Substitutions in a minibinder directed at a bacterial SnoaL-like protein

The target is a bacterial SnoaL-like domain-containing protein. Its site combines a largely hydrophobic patch, formed by helix, strand and loop residues, with flanking loops that carry acidic side chains.

Target sequence: MSGANQARETIRAFWNVMFQERDPQRAHDELLGATYTQHNPDVPDGKEGFITLFPQMLAALPDFSSEIKRIVVEGDHAVVHHHFRMTADPADLGSACVDIFRFDTDGRIVEHWDVIQPVPAEAANGNTMF

Starting binder, 93 residues: NAKELAEEFLKKLADSIYEYIQATKNIDLSDPDDKKLYLKIKKEYIEKFEDYWDDFKKKMDKLGDTEEADKIFEIAYAIFRIMARMQFGRDFR

A model of the two together, with the target as the first chain:
């Protein structure tokens, strides 16, 4: 399996475990590498930061969801464009998010960045952010 | 206890997100009166987030400074910032 295909599989597994299974402990144990460097300023660093925050966040937001729109892989990095919502309400416009992941040589996630922009009710064009 | 306070706080934030969506879902931003209403509602819900944080902080202060309570407080604050930035973007400070 190519490194790019392994990266895509890891990302889809990560989304499934976090948002369908809602099992951040399993994601931590099976999909994160030996380290996990976090660059989102609102999230505590490391594997410890991941596992102390996300179980509580998912419990507080039982309808928290994300839909991947596209994945771009280059080298040991992947860029994931996705639509994220905190509620199940159809009126919830959610946010457009771009996550960047770096992988170790075993294909496990070791570094994470993101940017998040709420979807506005108005746009200058006739297109979505997706 | 600290864990129960944090769970209650986070639920209030989540509930107010649902309320905000309901309060804003039928607003037509091309209408100047609706745009003014939208901005007013947004300000009210930002203040509501801030009020819930202030109340939570006061209740946690009454429990005293234990290592467990401090960790729970820090994680609740992190989740609060994430929810606020996701909901209100740059308008939340």
């Amino acid at each position: 399996m190519s490194g790019a295909n392994q990266a895509r599989e890891t990302i889809r597994a990560f989304w499934n475990v976090m948002f369908q299974e809602r099992d951040p402990q399993r994601a931590h144990d099976e999909l994160l590498g030996a380290t996990y460097t976090q660059h989102n300023p609102d999230v505590p660093d490391g594997k410890e930061g991941f596992i102390t925050l996300f179980p509580q966040m998912l419990a507080a937001l039982p309808d928290f969801s994300s839909e991947i729109k596209r994945i771009v892989v280059e080298g040991d990095h992947a860029v994931v464009h996705h639509h994220f919502r905190m509620t199940a309400d159809p009126a919830d416009l959610g946010s457009a998010c771009v996550d960047i992941f770096r992988f170790d040589t075993d294909g496990r996630i070791v570094e994470h960045w993101d940017v998040i922009q709420p979807v506005p009710a108005e746009a200058a064009n006739g297109n979505t952010m997706f | 206890n600290a864990k129960e306070l944090a769970e209650e706080f986070l639920k209030k934030l989540a509930d107010s997100i649902y309320e905000y969506i309901q309060a804003t879902k039928n607003i037509d931003l091309s209408d100047p009166d609706d745009k003014k209403l939208y901005l007013k509602i947004k300000k009210e819900y930002i203040e509501k987030f801030e009020d819930y944080w202030d109340d939570f902080k006061k209740k946690m202060d009454k429990l005293g400074d234990t290592e467990e309570a401090d960790k729970i407080f820090e994680i609740a604050y992190a989740i609060f910032r994430i929810m606020a930035r996701m909901q209100f973007g740059r308008d939340f400070r």

All structures and outcomes are computed rather than measured, with effects on binding inferred from models of the complex. At the start, binder helix 3 lays I79, I82, M83 and M86 on the patch around target L53, M57, L61 and F84. Helix 1 lies along the target loop from M86 to D92, and the following binder loop reaches target A121 and E122. Each step modifies the incumbent, the best design so far, and is compared with it.

Step 1 introduces Y18K and I21V in helix 1, and the calculation favors the pair. Lysine keeps the tyrosine's contact with target T87 but gives up its hydrogen bond to D63. The smaller valine leaves target T87 while staying against D89, A91 and D92. Lost contacts do not explain a gain, although a positive charge may suit this acidic loop. Both substitutions enter the incumbent.

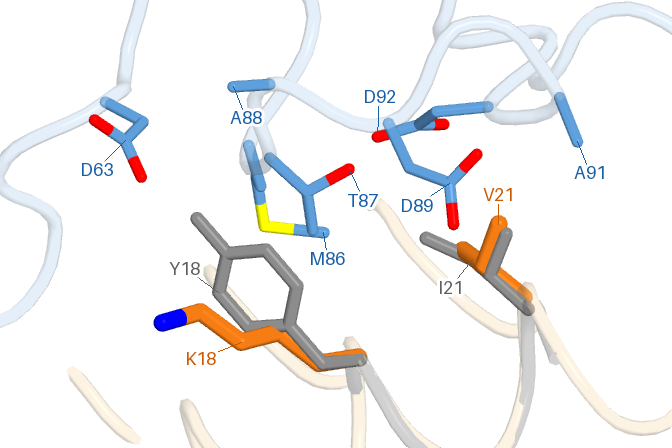
Y18K and I21V near target D63, T87, D89, A91 and D92, with old side chains gray, new ones orange and target residues blue. Here and below, any dashes link polar atoms that lie close in one sampled model; some don't hold up in repeat predictions, and the text doesn't count them.

In step 2, L39Y in helix 2 and M83F in helix 3 leave predicted binding about the same. Tyrosine forms a hydrogen bond to target E122 where leucine had no lasting contact, and phenylalanine extends the packing from target L61 to M57 and A60. However, binder L10 leaves target A60, and binder S30 loses its backbone hydrogen bond to E122, so gains and losses may cancel. Neither substitution is kept.

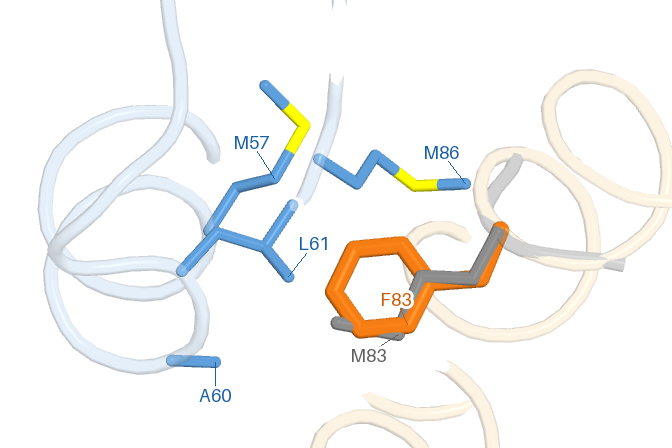
M83F beside target M57, A60, L61 and M86.

Step 3 combines V21Y with I82M, giving a design that the model finds less likely to bind. Tyrosine reaches target T87 and hydrogen-bonds to D92, while methionine keeps the isoleucine's partners. Binder L10, K18 and K25 lose their contacts with target A60, T87 and A91, respectively. The bulky ring may unsettle helix 1, though its effect is not isolated. The incumbent stands.

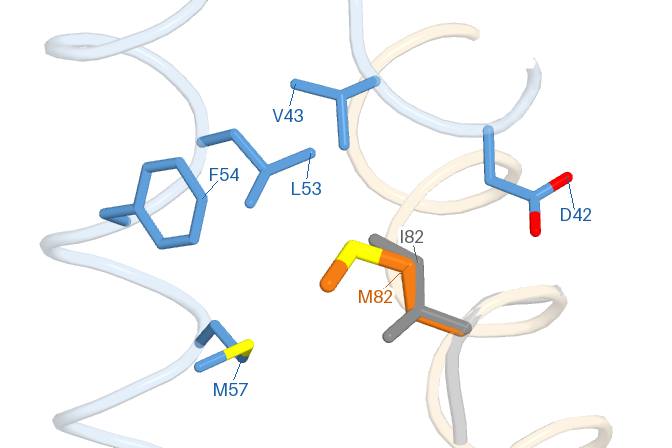
I82M among target D42, V43, L53, F54 and M57.

Step 4, K18Y with I79D, is disfavored by the calculation and discarded. The restored tyrosine touches target T87, as lysine did. Isoleucine had rested on target L53, Q56 and M57; aspartate keeps L53 and hydrogen-bonds to Q56, but both it and binder I82 lose M57. Placing a carboxylate against a hydrophobic surface is a plausible cost, and removing the lysine may also contribute.

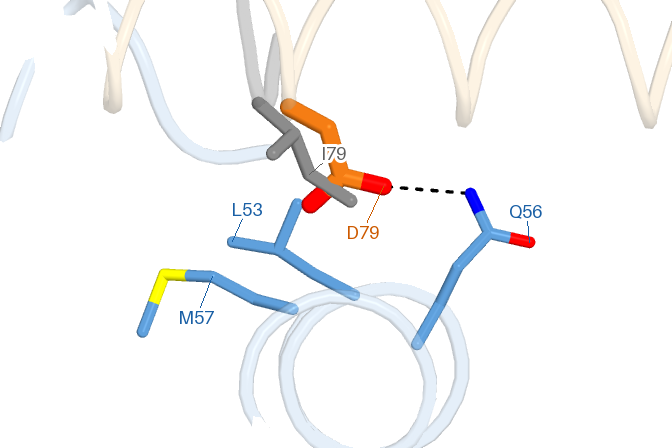
I79D beside target L53, Q56 and M57.

With S30T and I82M in step 5, the model sees no clear change. In the binder loop, threonine only grazes target E122, without the serine's backbone hydrogen bond. Methionine adds target F54 to the contacts at position 82, while binder M86 loses target F64. The packing appears redistributed, and the incumbent remains.

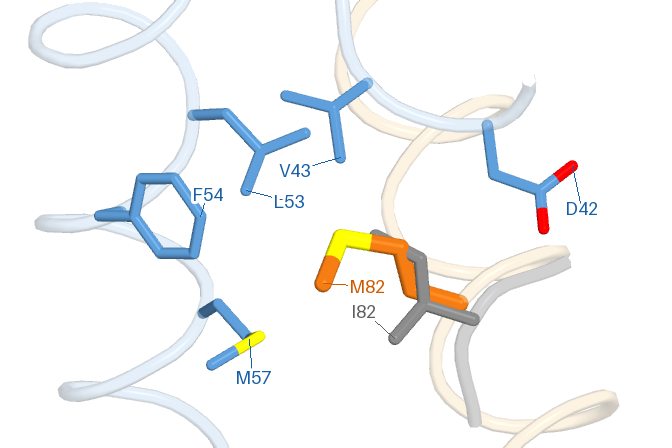
I82M with target D42, V43, L53, F54 and M57.

Step 6 makes V21I and L29M, which together are neither favored nor disfavored. Isoleucine regains target T87, and methionine covers target A121 and E122 as leucine did. Binder D28 no longer sits near the like-charged E122, but the S30 backbone hydrogen bond also goes, perhaps offsetting that relief. The pair is not retained.

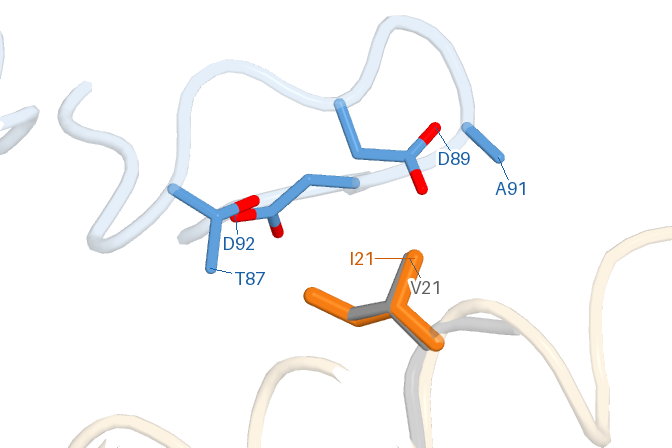
V21I against target T87, D89, A91 and D92.

Step 7 pairs L29M with I82L, and this design is more likely to bind, by the model. Methionine again lies on target A121 and E122, with the same losses at binder D28 and S30. Leucine keeps target D42, V43 and M57 but leaves L53, and binder M86 loses target F64. Meanwhile, binder Y38 meets target A121 and binder A78 meets target P44. Since L29M brought no gain alongside V21I, leucine's different branching may help seat the binder, but neither substitution is tested alone. Both are carried forward.

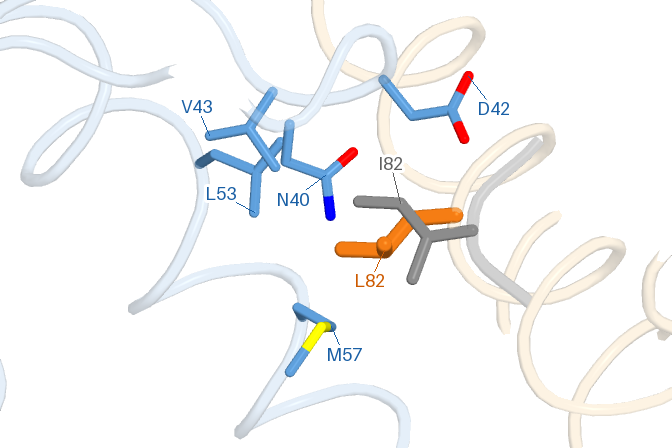
I82L among target N40, D42, V43, L53 and M57.

In step 8, helix 3 receives I75T and M86K, a combination the calculation disfavors. Threonine still touches target T52. Lysine preserves the packing with target F84 and M86 and the backbone hydrogen bond to S95, and adds I116, while binder Y38 loses target A121. A charge among these nonpolar neighbors probably carries a cost for shedding water, and threonine also offers less hydrophobic surface. The incumbent is unchanged.

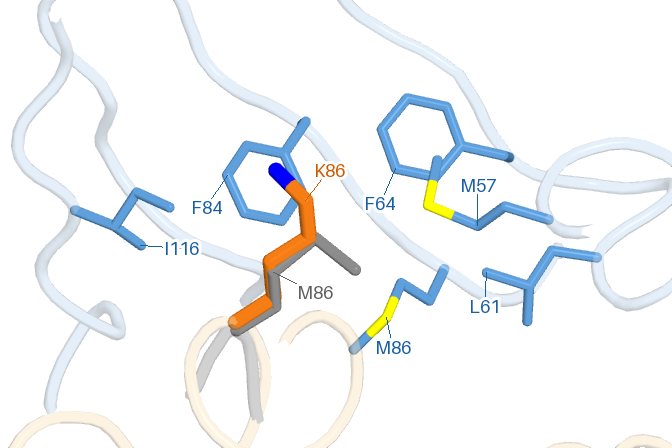
Binder M86K amid target M57, L61, F64, F84, M86 and I116.

Step 9 brings R81A and R85V, with little effect on predicted binding. Alanine still touches target D42, and valine, like the arginine before it, only brushes D42, I116 and P118. Binder R90 gains a salt bridge to D42 and contact with target P41, possibly compensating as binder M29 and Y38 leave target A121 and L82 leaves target V43. Neither substitution is adopted.

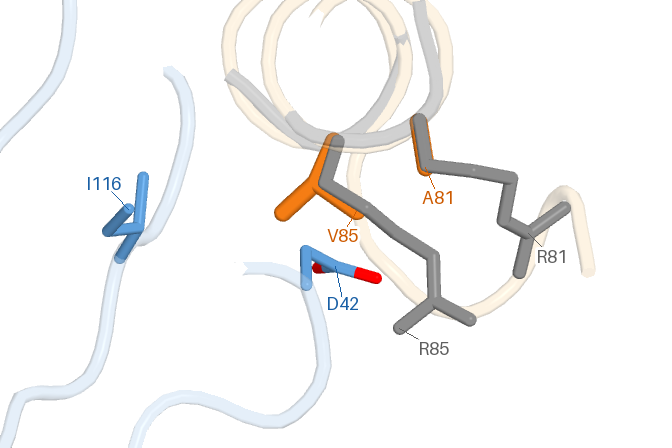
R81A and R85V near target D42 and I116.

K3Q and Q22R, in step 10, give a design about as likely to bind as the incumbent, by the model. Position 3, previously without a stable partner, hydrogen-bonds to target Q56. Position 22 loses its hydrogen bond to target D89, and arginine forms no lasting salt bridge despite its complementary charge. This apparently even exchange is not carried forward.

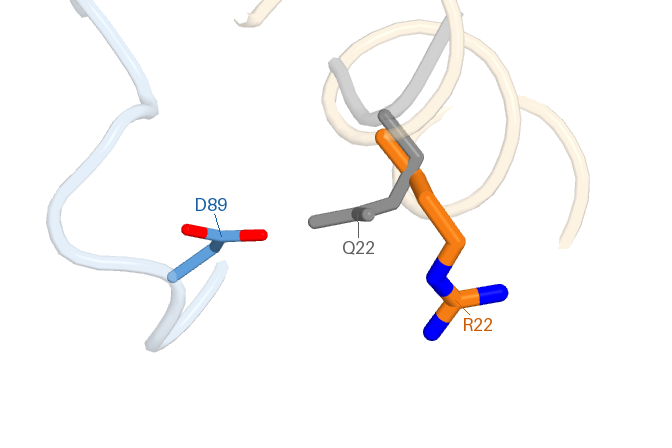
Q22R near target D89.

Step 11 tries A78S with M83F, and the calculation shows no preference. Serine touches target P44 as alanine did. Phenylalanine adds target M57 and A60 to L61, but binder I79 and L82 both lose M57, and L82 also loses target V43. The ring seems to take over surface that its neighbors already covered. The incumbent stays.

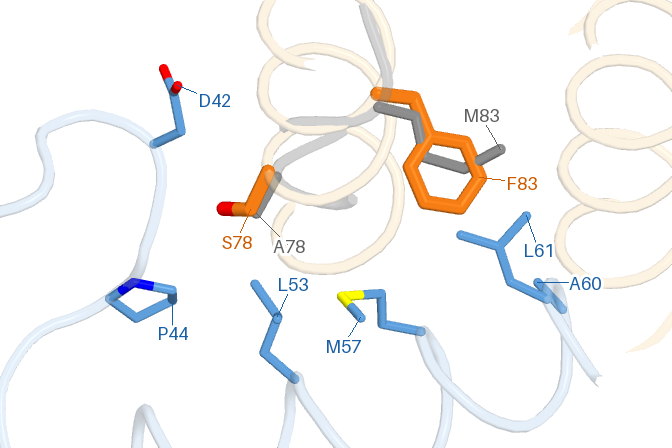
A78S and M83F with target D42, P44, L53, M57, A60 and L61.

In step 12, D61E and A78S are neutral in the model. Binder position 61, in helix 2, has no persistent target contact with either acidic side chain, and position 78 stays on target P44. Both conservative substitutions appear tolerated, but neither is kept.

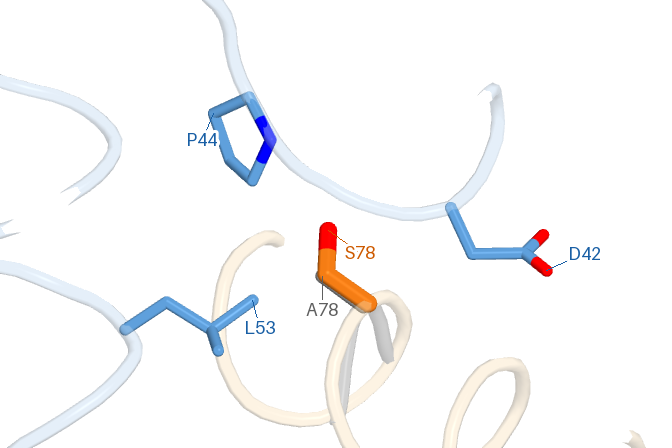
A78S beside target D42, P44 and L53.

Step 13 joins K25A to M83F without appreciably shifting the prediction. Shortening the lysine leaves only a marginal contact with target A91. Phenylalanine again gains target M57 and A60, while binder I79 and L82 lose the same contacts as in step 11, supporting the idea that these side chains compete for one surface. The incumbent holds.

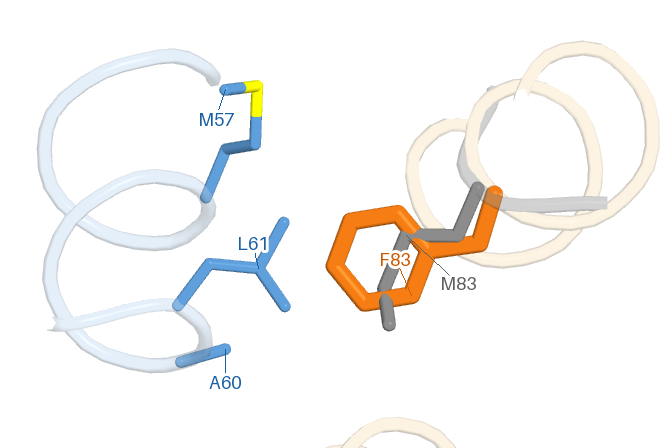
M83F against target M57, A60 and L61.

For step 14, A78S with R85K, the computed result is level with the incumbent. Serine now only skims target P44, along with D42 and L53. Lysine retains just a faint contact with target P118, where arginine was already loosely engaged. The pair is set aside.

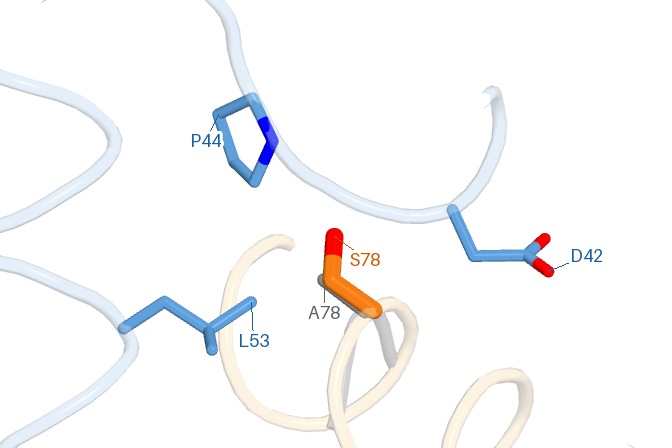
A78S near target D42, P44 and L53.

Step 15 couples R85K with Q87L and is no more or less likely to bind, by the model. Here lysine forms a salt bridge with target D42, and leucine rests on target M86 as glutamine did. Binder K71 pairs with target E48 and binder M86 reaches target I116, while L82 trades target M57 for L53 and A78 loses target P44. The salt bridges bring no net gain, perhaps because water competes for the charges, and the incumbent is retained.

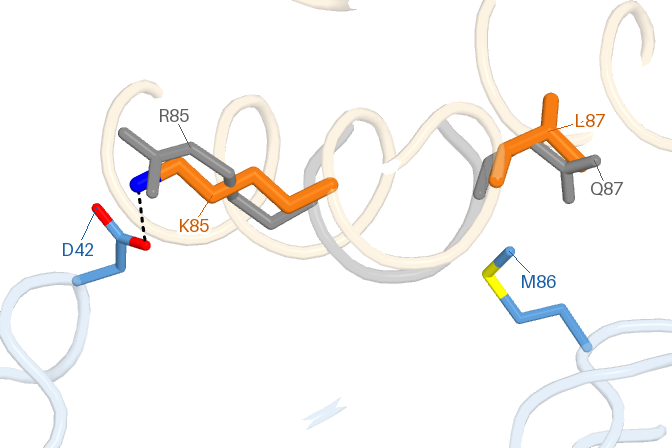
R85K and Q87L with target D42 and M86.

In step 16, R81N and Q87F are neither favored nor disfavored by the calculation. Asparagine maintains the contact with target D42, and phenylalanine the one with target M86, which binder M83 now also touches. The larger ring finds no new partner, which may explain why it adds little. Neither substitution is taken up.

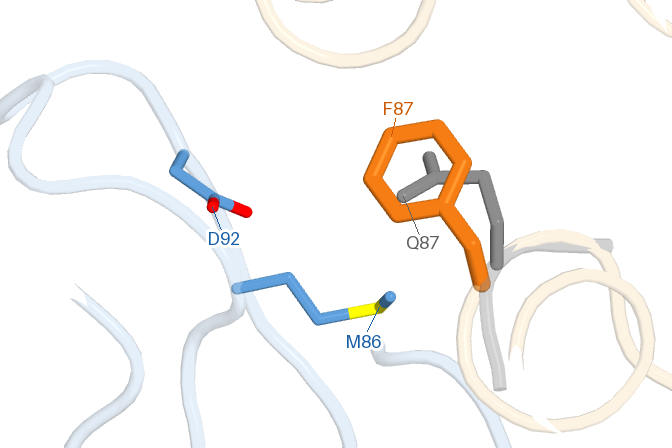
Q87F beside target M86 and D92.

The best design is the incumbent from step 7, carrying Y18K, I21V, L29M and I82L. The calculation favors it over the start, and its interface is predicted with confidence.

Final sequence: NAKELAEEFLKKLADSIKEYVQATKNIDMSDPDDKKLYLKIKKEYIEKFEDYWDDFKKKMDKLGDTEEADKIFEIAYAIFRLMARMQFGRDFR

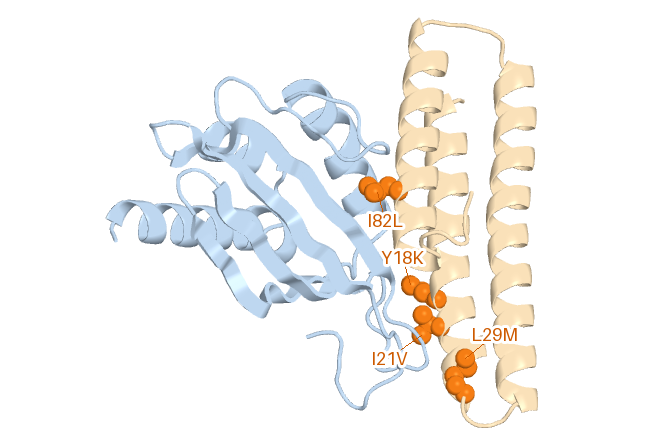
The final complex, with the target pale blue, the binder pale orange and side chains that differ from the start as orange spheres.

For this target, the predictions favor a hydrophobic face on binder helix 3: I75 on target T52, I79 on L53 and M57, L82 on V43 and M57, M83 on L61, and binder M86 on target F84 and M86, with a backbone hydrogen bond to S95. Around it, they favor lysine at 18 together with a compact valine at 21 against the target's T87 to D92 loop, and, in combination with L82, methionine at 29 against target A121 and E122. Binder position 78 accepts small side chains, and 81, 85 and 87 tolerate varied chemistry. Extra aromatic bulk at 83 or 87 and added peripheral salt bridges bring no predicted advantage. The features to avoid, each inferred from paired substitutions, are a charge at 79 or 86, a large ring at 21, and possibly a polar side chain at 75.